# Designing a minibinder against a Chlamydia calcineurin-like phosphoesterase domain-containing protein

Target sequence: MYNKPSQAHRIIHISDVHFCVFPKNPLTCFNKRFKGALRQVFGGVTFQSSTIAKRFPDLAVQLQADSICITGDFSLTALDAEFLLAQDFVNTLAQNASVYVLPGNHDVYTQQALNQQTFYHYFPNVQLQNEQISFNKLIDHWWLVLLDCSCLNGWFSANGMIKSSQISVLENFILSLPPKENIIIANHYPLLPTKDPSHDLINHLLLQHVLKKYPNVRLYLHGHNHQAAVYNFKDHAPNMILNSGSVSLPSNARFHIIDLYPQGYHVYTAAITNLLNTQEPLKISIEANLESW

Starting binder sequence: MDENKENAKKILKYLKFKLKKKKNKTSKEAKAIKKILKKMIKLVKKFLKGKIPIEEVAKKLVELLGELREVIKNGKKLNDD

A model of the two together, with the target as the first chain:
Amino acid sequence: MYNKPSQAHRIIHISDVHFCVFPKNPLTCFNKRFKGALRQVFGGVTFQSSTIAKRFPDLAVQLQADSICITGDFSLTALDAEFLLAQDFVNTLAQNASVYVLPGNHDVYTQQALNQQTFYHYFPNVQLQNEQISFNKLIDHWWLVLLDCSCLNGWFSANGMIKSSQISVLENFILSLPPKENIIIANHYPLLPTKDPSHDLINHLLLQHVLKKYPNVRLYLHGHNHQAAVYNFKDHAPNMILNSGSVSLPSNARFHIIDLYPQGYHVYTAAITNLLNTQEPLKISIEANLESW
Amino acid sequence: MDENKENAKKILKYLKFKLKKKKNKTSKEAKAIKKILKKMIKLVKKFLKGKIPIEEVAKKLVELLGELREVIKNGKKLNDD
Repeated sequence: MYNKPSQAHRIIHISDVHFCVFPKNPLTCFNKRFKGALRQVFGGVTFQSSTIAKRFPDLAVQLQADSICITGDFSLTALDAEFLLAQDFVNTLAQNASVYVLPGNHDVYTQQALNQQTFYHYFPNVQLQNEQISFNKLIDHWWLVLLDCSCLNGWFSANGMIKSSQISVLENFILSLPPKENIIIANHYPLLPTKDPSHDLINHLLLQHVLKKYPNVRLYLHGHNHQAAVYNFKDHAPNMILNSGSVSLPSNARFHIIDLYPQGYHVYTAAITNLLNTQEPLKISIEANLESW
Repeated sequence: MDENKENAKKILKYLKFKLKKKKNKTSKEAKAIKKILKKMIKLVKKFLKGKIPIEEVAKKLVELLGELREVIKNGKKLNDD
């Protein structure tokens, strides 16, 4: 029974939808996008982004989502056509929930996309503070912090980077809050190092060190590594790290449901069991049910 | 440094990598794929030598991407049934 409990604020956390459009303008592809296009042609990986765009909004309504947090990689190659599809998806979700977005490495795929802040052209409602951080009050005693750690990558890496100045702004915000205020950090990139350093968050140890000082940092939400995972640390900050993987990738097709209460939270990992059936409403099963605090 | 030349060098490196992965494949599909990849490599080399402008190499590369997509789509269709 996955009905939203009374008094809960329900967050749905998805990531890495990857709207994909085959390029039509030759000049836009004479860069890193050519790699993306060629991988798309050869790839057996098929992001079901159109099915997610068409069917996920109804699922979010059925789940009674109050907020939806999408932790980056809306596009595959940061093409305008990809962002238009992503914008339409977010606008549809926004009819019934507050939607929080941040960019991933594929959303800043080229120097032009980074320099022009193309992501924020399509998502202009993000309220950025200094150092590309957004602070959002969800309900009493719960804050959602969106970190933009995107940076330009070469053709063979997908790192994010958190700068010392961003960490300082984040820490000053945490210190400005009474200790009873609870904090959720959202980023595209993992907090912990992986087996593939080319996909890690550069300076993650500095971020980890700061977050560990503050017991009221409860959750760290991310994507990037297309395999969903939950790390439960109980007494450490953050209490849990939630990787939603890719909601549109059939081999993963997972997302998190997070119910916030005045004195605790519940986390569910949901798997979409029929993602490849484009003619029926999405069906889910709950694979994990984690309570903390 | 010319950004278009740097992009062309990276495209060339990636194309050679993909061609190398197909080196020992002999199927009809693999032969068609290798032929298209070799055409792409030749085009990028012509651009790097200054023999064709950026607009021409970019246009022809996208046309060849389309051809490659059809070869792979038809090969999958044949294998599926």

All structures and outcomes here are model predictions, not experimental results.

## Around the target's Phe30, Phe34 and Lys35

Might the binder mutant with Phe47→Tyr and Val57→Ser be expected to bind more poorly than the starting design?

Prediction: No; binding should be similar. Both binder positions, in helices 2 and 3 respectively, start out against the target's Phe30. Tyrosine keeps that contact, while the small, polar serine only grazes the ring. Other binder residues also surround Phe30, which may cushion the loss. The starting design remains the running best.

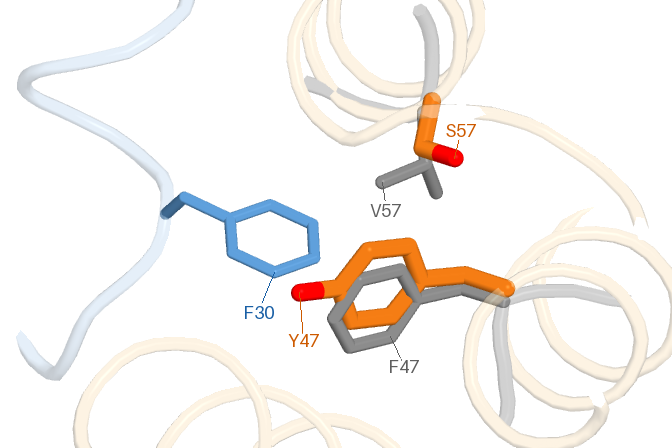
Phe47→Tyr and Val57→Ser beside the target's Phe30, with old side chains gray, new ones orange and target residues blue. Throughout, dashed lines are the polar contacts of just the one model drawn; some don't hold up in repeat predictions, and the text doesn't count them.

What effect does Tyr14→Glu have on the binder's affinity?

Prediction: No discernible effect is expected. In binder helix 1, Tyr14 lies against the target's Lys35 and Leu38. Glutamate gives up Leu38, forms a salt bridge with Lys35 and touches the target's Trp155. The charge pairing may offset the lost hydrophobic contact. The mutation is not kept.

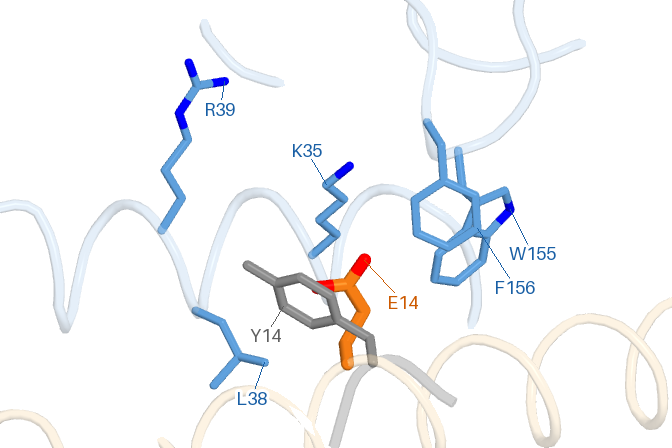
Tyr14→Glu with the target's Lys35, Leu38, Arg39, Trp155 and Phe156.

After Leu61→Phe and Leu65→Tyr, how well does the binder bind?

Prediction: Probably far less well than before. In binder helix 3, Leu61 touches the target's Phe30 and Phe34, whereas phenylalanine reaches only Phe34. Tyrosine at position 65 trades the target's Phe34 for Val41 and hydrogen-bonds to the backbone of its Ala37. The binder's Phe47 also loses Phe30. The larger rings may disrupt a close hydrophobic fit, though neither can be blamed alone. Both are dropped.

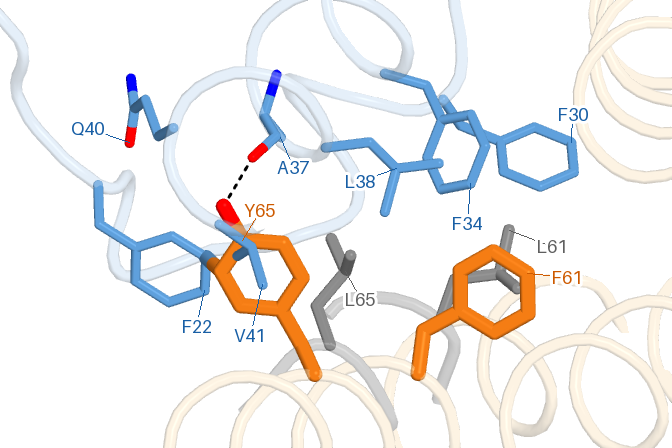
Leu61→Phe and Leu65→Tyr among target residues including Phe22, Phe30, Phe34, Ala37 and Val41.

Do Lys10→Trp and Ile11→Trp together improve or worsen binding?

Prediction: They are expected to worsen it greatly. In binder helix 1, Lys10 rests on the target's Trp155, and Ile11 nestles among its Phe30, Phe34 and Trp155. The mutant cannot be placed reliably on the target, so its contacts are unknown. Crowding by the bulky tryptophans is plausible, especially at position 11. The running best is unchanged.

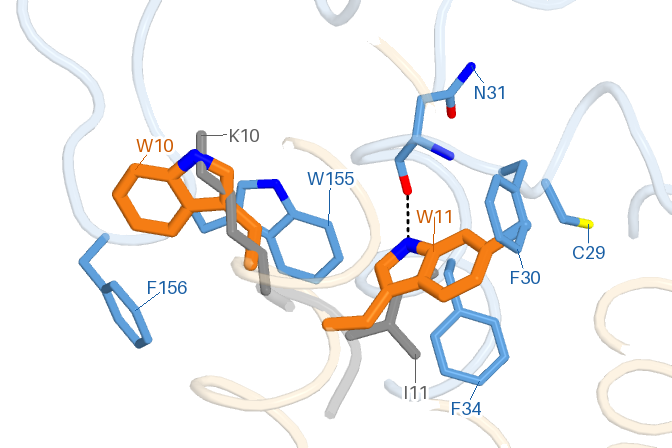
Lys10→Trp and Ile11→Trp with target residues including Phe30, Phe34 and Trp155.

## Beside the target's Trp155, Phe156 and Pro26

Might the mutant with Lys10→Asn and Lys59→Ser be expected to bind more poorly?

Prediction: No; it should bind better. The binder's Asn10 touches the target's Trp155 as lysine did, and position 59, in helix 3, still only brushes the target's Pro26. These contacts do not explain the gain, and neither mutation can be credited separately. Both are carried forward in the new running best.

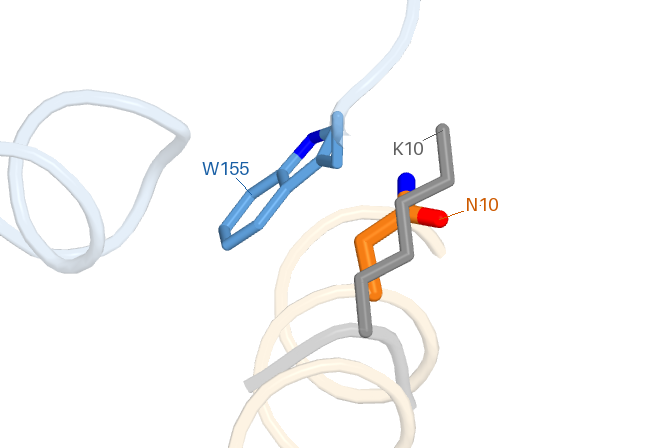
Lys10→Asn beside the target's Trp155.

How does Lys13→Tyr affect affinity for the target?

Prediction: Computed affinity is about the same. Lysine and tyrosine at this helix 1 position both lean on the target's loop residue Phe156, but in the mutant the binder's Phe17 loses touch with that ring. The new aromatic contact may simply replace an old one. Lys13 stays.

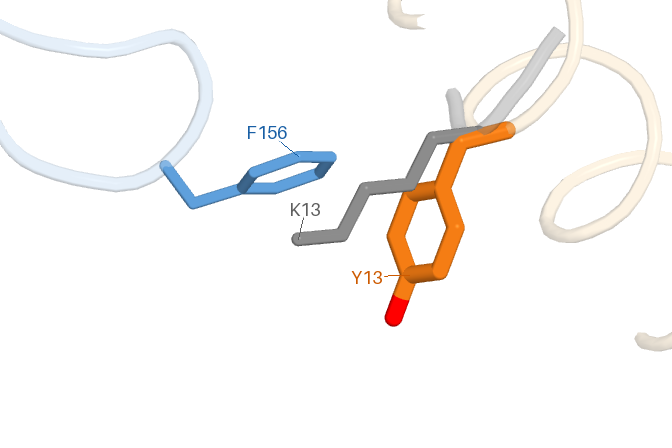
Lys13→Tyr beside the target's Phe156.

How well does the binder bind after Ala58→Leu?

Prediction: Probably much less well than before. Ala58, in binder helix 3, sits against the target's Pro26, Leu27 and Phe30. Leucine touches the same residues, but the binder's Met40, Ile54 and Leu65 lose the target's Phe34, Leu27 and Ala37, respectively. This suggests that the larger side chain wedges the surfaces apart. Alanine is retained.

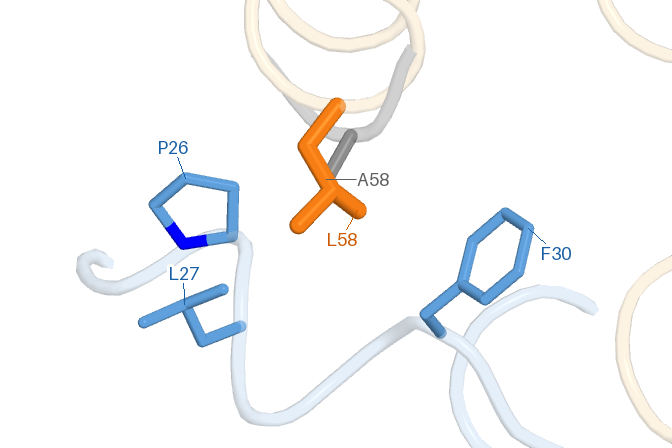
Ala58→Leu with the target's Pro26, Leu27 and Phe30.

Does Phe17→Tyr improve or worsen binding?

Prediction: Neither; it looks neutral. Phe17, in binder helix 1, rests against the target's Phe156, which tyrosine scarcely reaches. Meanwhile, the binder's Leu65 gains contact with the target's Phe22. The changes may balance, or the Phe156 contact may matter little. The mutation is not adopted.

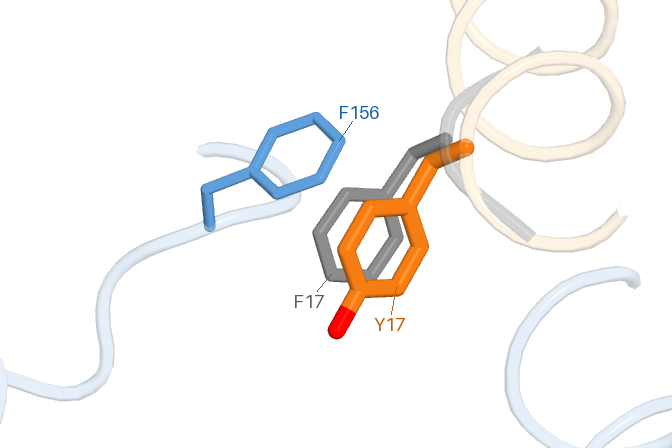
Phe17→Tyr beside the target's Phe156.

## Along the target's helical face from Phe34 to Phe42

Might Leu37→Met with Ile72→Val be expected to weaken binding?

Prediction: No; this mutant should bind better. In binder helix 2, methionine only skims the target's Phe42, as leucine did. In helix 3, the smaller valine keeps isoleucine's hydrophobic contacts with the target's Val41 and Phe42. The binder's Lys22 also replaces its Lys18 against Phe42. Subtle repacking may help, but the contacts offer no clear cause and single out neither mutation. Both join the running best.

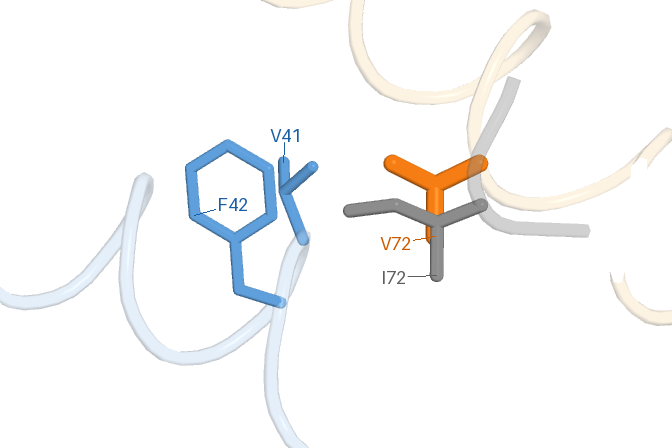
Ile72→Val with the target's Val41 and Phe42.

What do Leu15→Gln and Leu61→Glu do to affinity?

Prediction: Computed affinity falls sharply. Leu15 in binder helix 1 and Leu61 in helix 3 both meet the target's Phe34, and Leu61 also meets its Phe30. No trustworthy bound arrangement emerges for the mutant. Burying polar or charged groups costs them their interactions with water, which probably makes this pair a poor match for the rings. Both leucines stay.

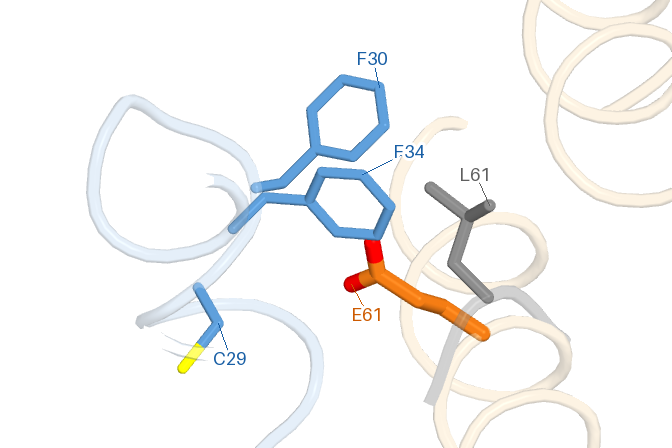
Leu61→Glu, with the mutant laid onto the earlier design's pose, near the target's Cys29, Phe30 and Phe34.

After Lys13→Tyr and Leu15→Tyr, how well does the binder bind?

Prediction: Probably less well than before. In helix 1, Tyr13 reaches the target's Phe156, whereas Lys13 has no stable contact in the running best. Tyr15 keeps leucine's contact with the target's Phe34, hydrogen-bonds to its backbone and adds the target's Leu38. Among shifts elsewhere, the binder's Met40 and Ala58 lose the target's Phe34 and Leu27, respectively. Since Lys13→Tyr alone looks neutral in an earlier design, bulk at position 15 is the likelier cause. Neither mutation is kept.

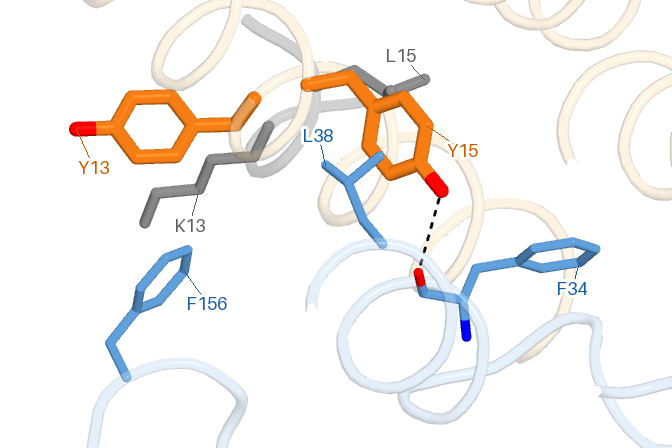
Lys13→Tyr and Leu15→Tyr with the target's Phe34, Leu38 and Phe156.

Does combining Ile11→Leu and Met40→Ile improve or worsen binding?

Prediction: It is expected to worsen it greatly. The binder's position 11 still touches the target's Phe30, Phe34 and Trp155, and position 40, in helix 2, still touches Phe34. The binder's Ala58 loses Phe30, which hardly explains so large a drop. Both mutations preserve hydrophobicity but alter branching, so shape may matter at one or both sites. The running best stands.

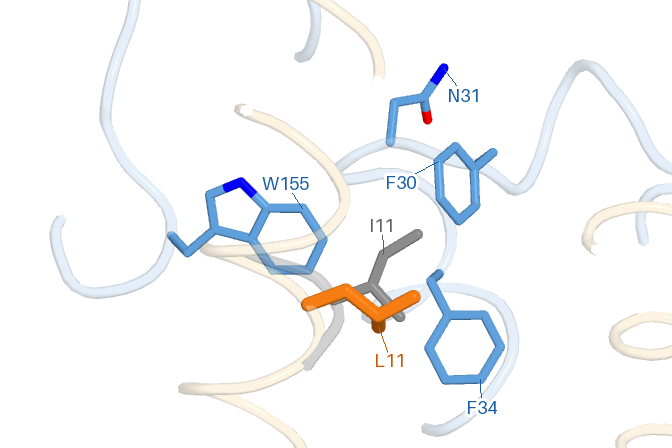
Ile11→Leu with the target's Phe30, Asn31, Phe34 and Trp155.

Might the mutant with Ser59→Asp and Leu61→Ser bind more poorly?

Prediction: Yes, much poorer binding is expected. In binder helix 3, position 59 stays at the fringe of the target's Pro26. Ser61 hardly reaches the target's Phe30 and Phe34, both of which leucine contacts, and the binder's Met40 loses Phe34. Lost hydrophobic packing is the likely cause, though the added charge may contribute. Both mutations are discarded.

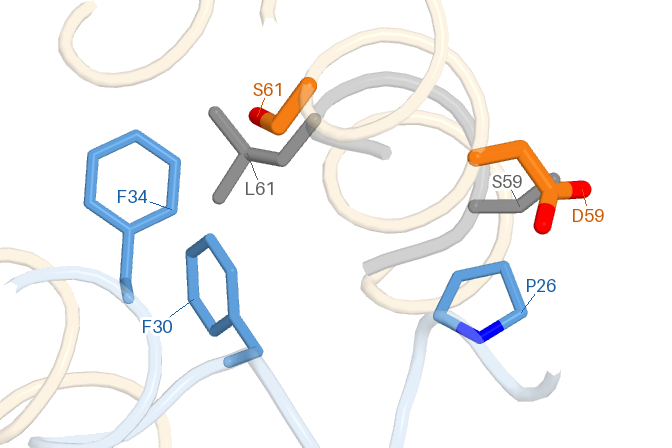
Ser59→Asp and Leu61→Ser with the target's Pro26, Phe30 and Phe34.

## The target's stretch from Phe22 to Leu27

What is the effect of Gly66→Tyr on affinity?

Prediction: Computed affinity increases. Gly66, in binder helix 3, makes no lasting contact with the target. Tyrosine reaches a target loop, lying against Phe22 and hydrogen-bonding to the backbone of Pro23. It probably helps by extending the interface without displacing existing contacts, and replacing glycine may also steady the helix. This mutant becomes the running best.

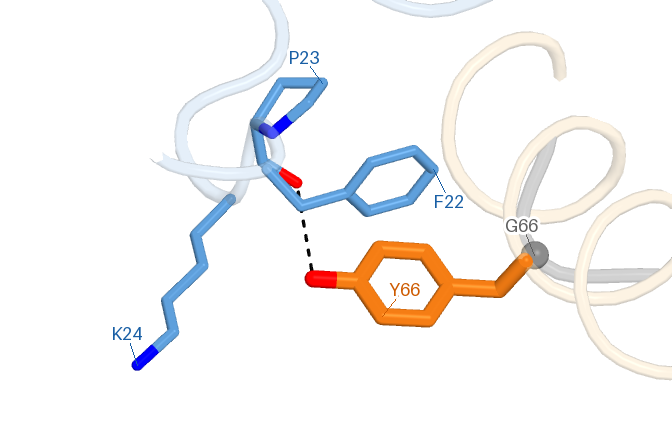
Gly66→Tyr with the target's Phe22, Pro23 and Lys24.

With its Tyr66 in place, how well does the binder bind after Ala58→Leu?

Prediction: Probably less well than before. Leucine again keeps alanine's contacts with the target's Pro26, Leu27 and Phe30, but now the binder's Phe47 and Leu65 lose the target's Phe30 and Phe34, respectively. Losses elsewhere in both backgrounds suggest that this site has too little room for leucine. Ala58 stays.

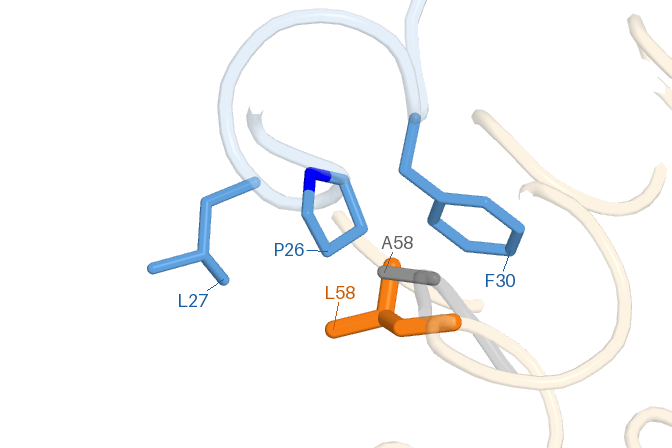
Ala58→Leu beside the target's Pro26, Leu27 and Phe30.

## The whole interface

The best design overall carries Lys10→Asn, Leu37→Met, Lys59→Ser, Gly66→Tyr and Ile72→Val. It is predicted to bind far better than the starting design, and its interface is modelled with confidence.

Final binder sequence: MDENKENAKNILKYLKFKLKKKKNKTSKEAKAIKKIMKKMIKLVKKFLKGKIPIEEVASKLVELLYELREVVKNGKKLNDD

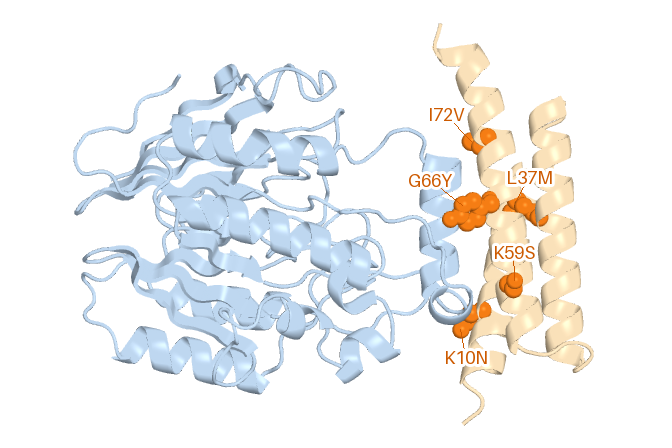
The final complex, with the target pale blue, the binder pale orange and side chains that differ from the start as orange spheres.

What does this target want from a binder?

The predictions favor a closely fitted hydrophobic surface around the target's Phe30 and Phe34, built on the binder's Ile11, Leu15, Met40, Leu61 and Leu65, with a small alanine at position 58. At the edge, they favor a tyrosine at binder position 66 that reaches the target's Phe22 and Pro23. The binder's aliphatic Leu68 and Val72 cover the target's Val41 and Phe42. In the binder, Asn10 with Ser59, and Met37 with Val72, are favored as pairs, while positions 13, 14, 17, 47 and 57 tolerate the substitutions tried without benefiting.

The predictions disfavor leucine at position 58, and larger rings, polar groups or altered branching in the central hydrophobic cluster, although the evidence for that cluster comes from paired mutations. They favor preserving the central fit and adding contacts where there is room beside it.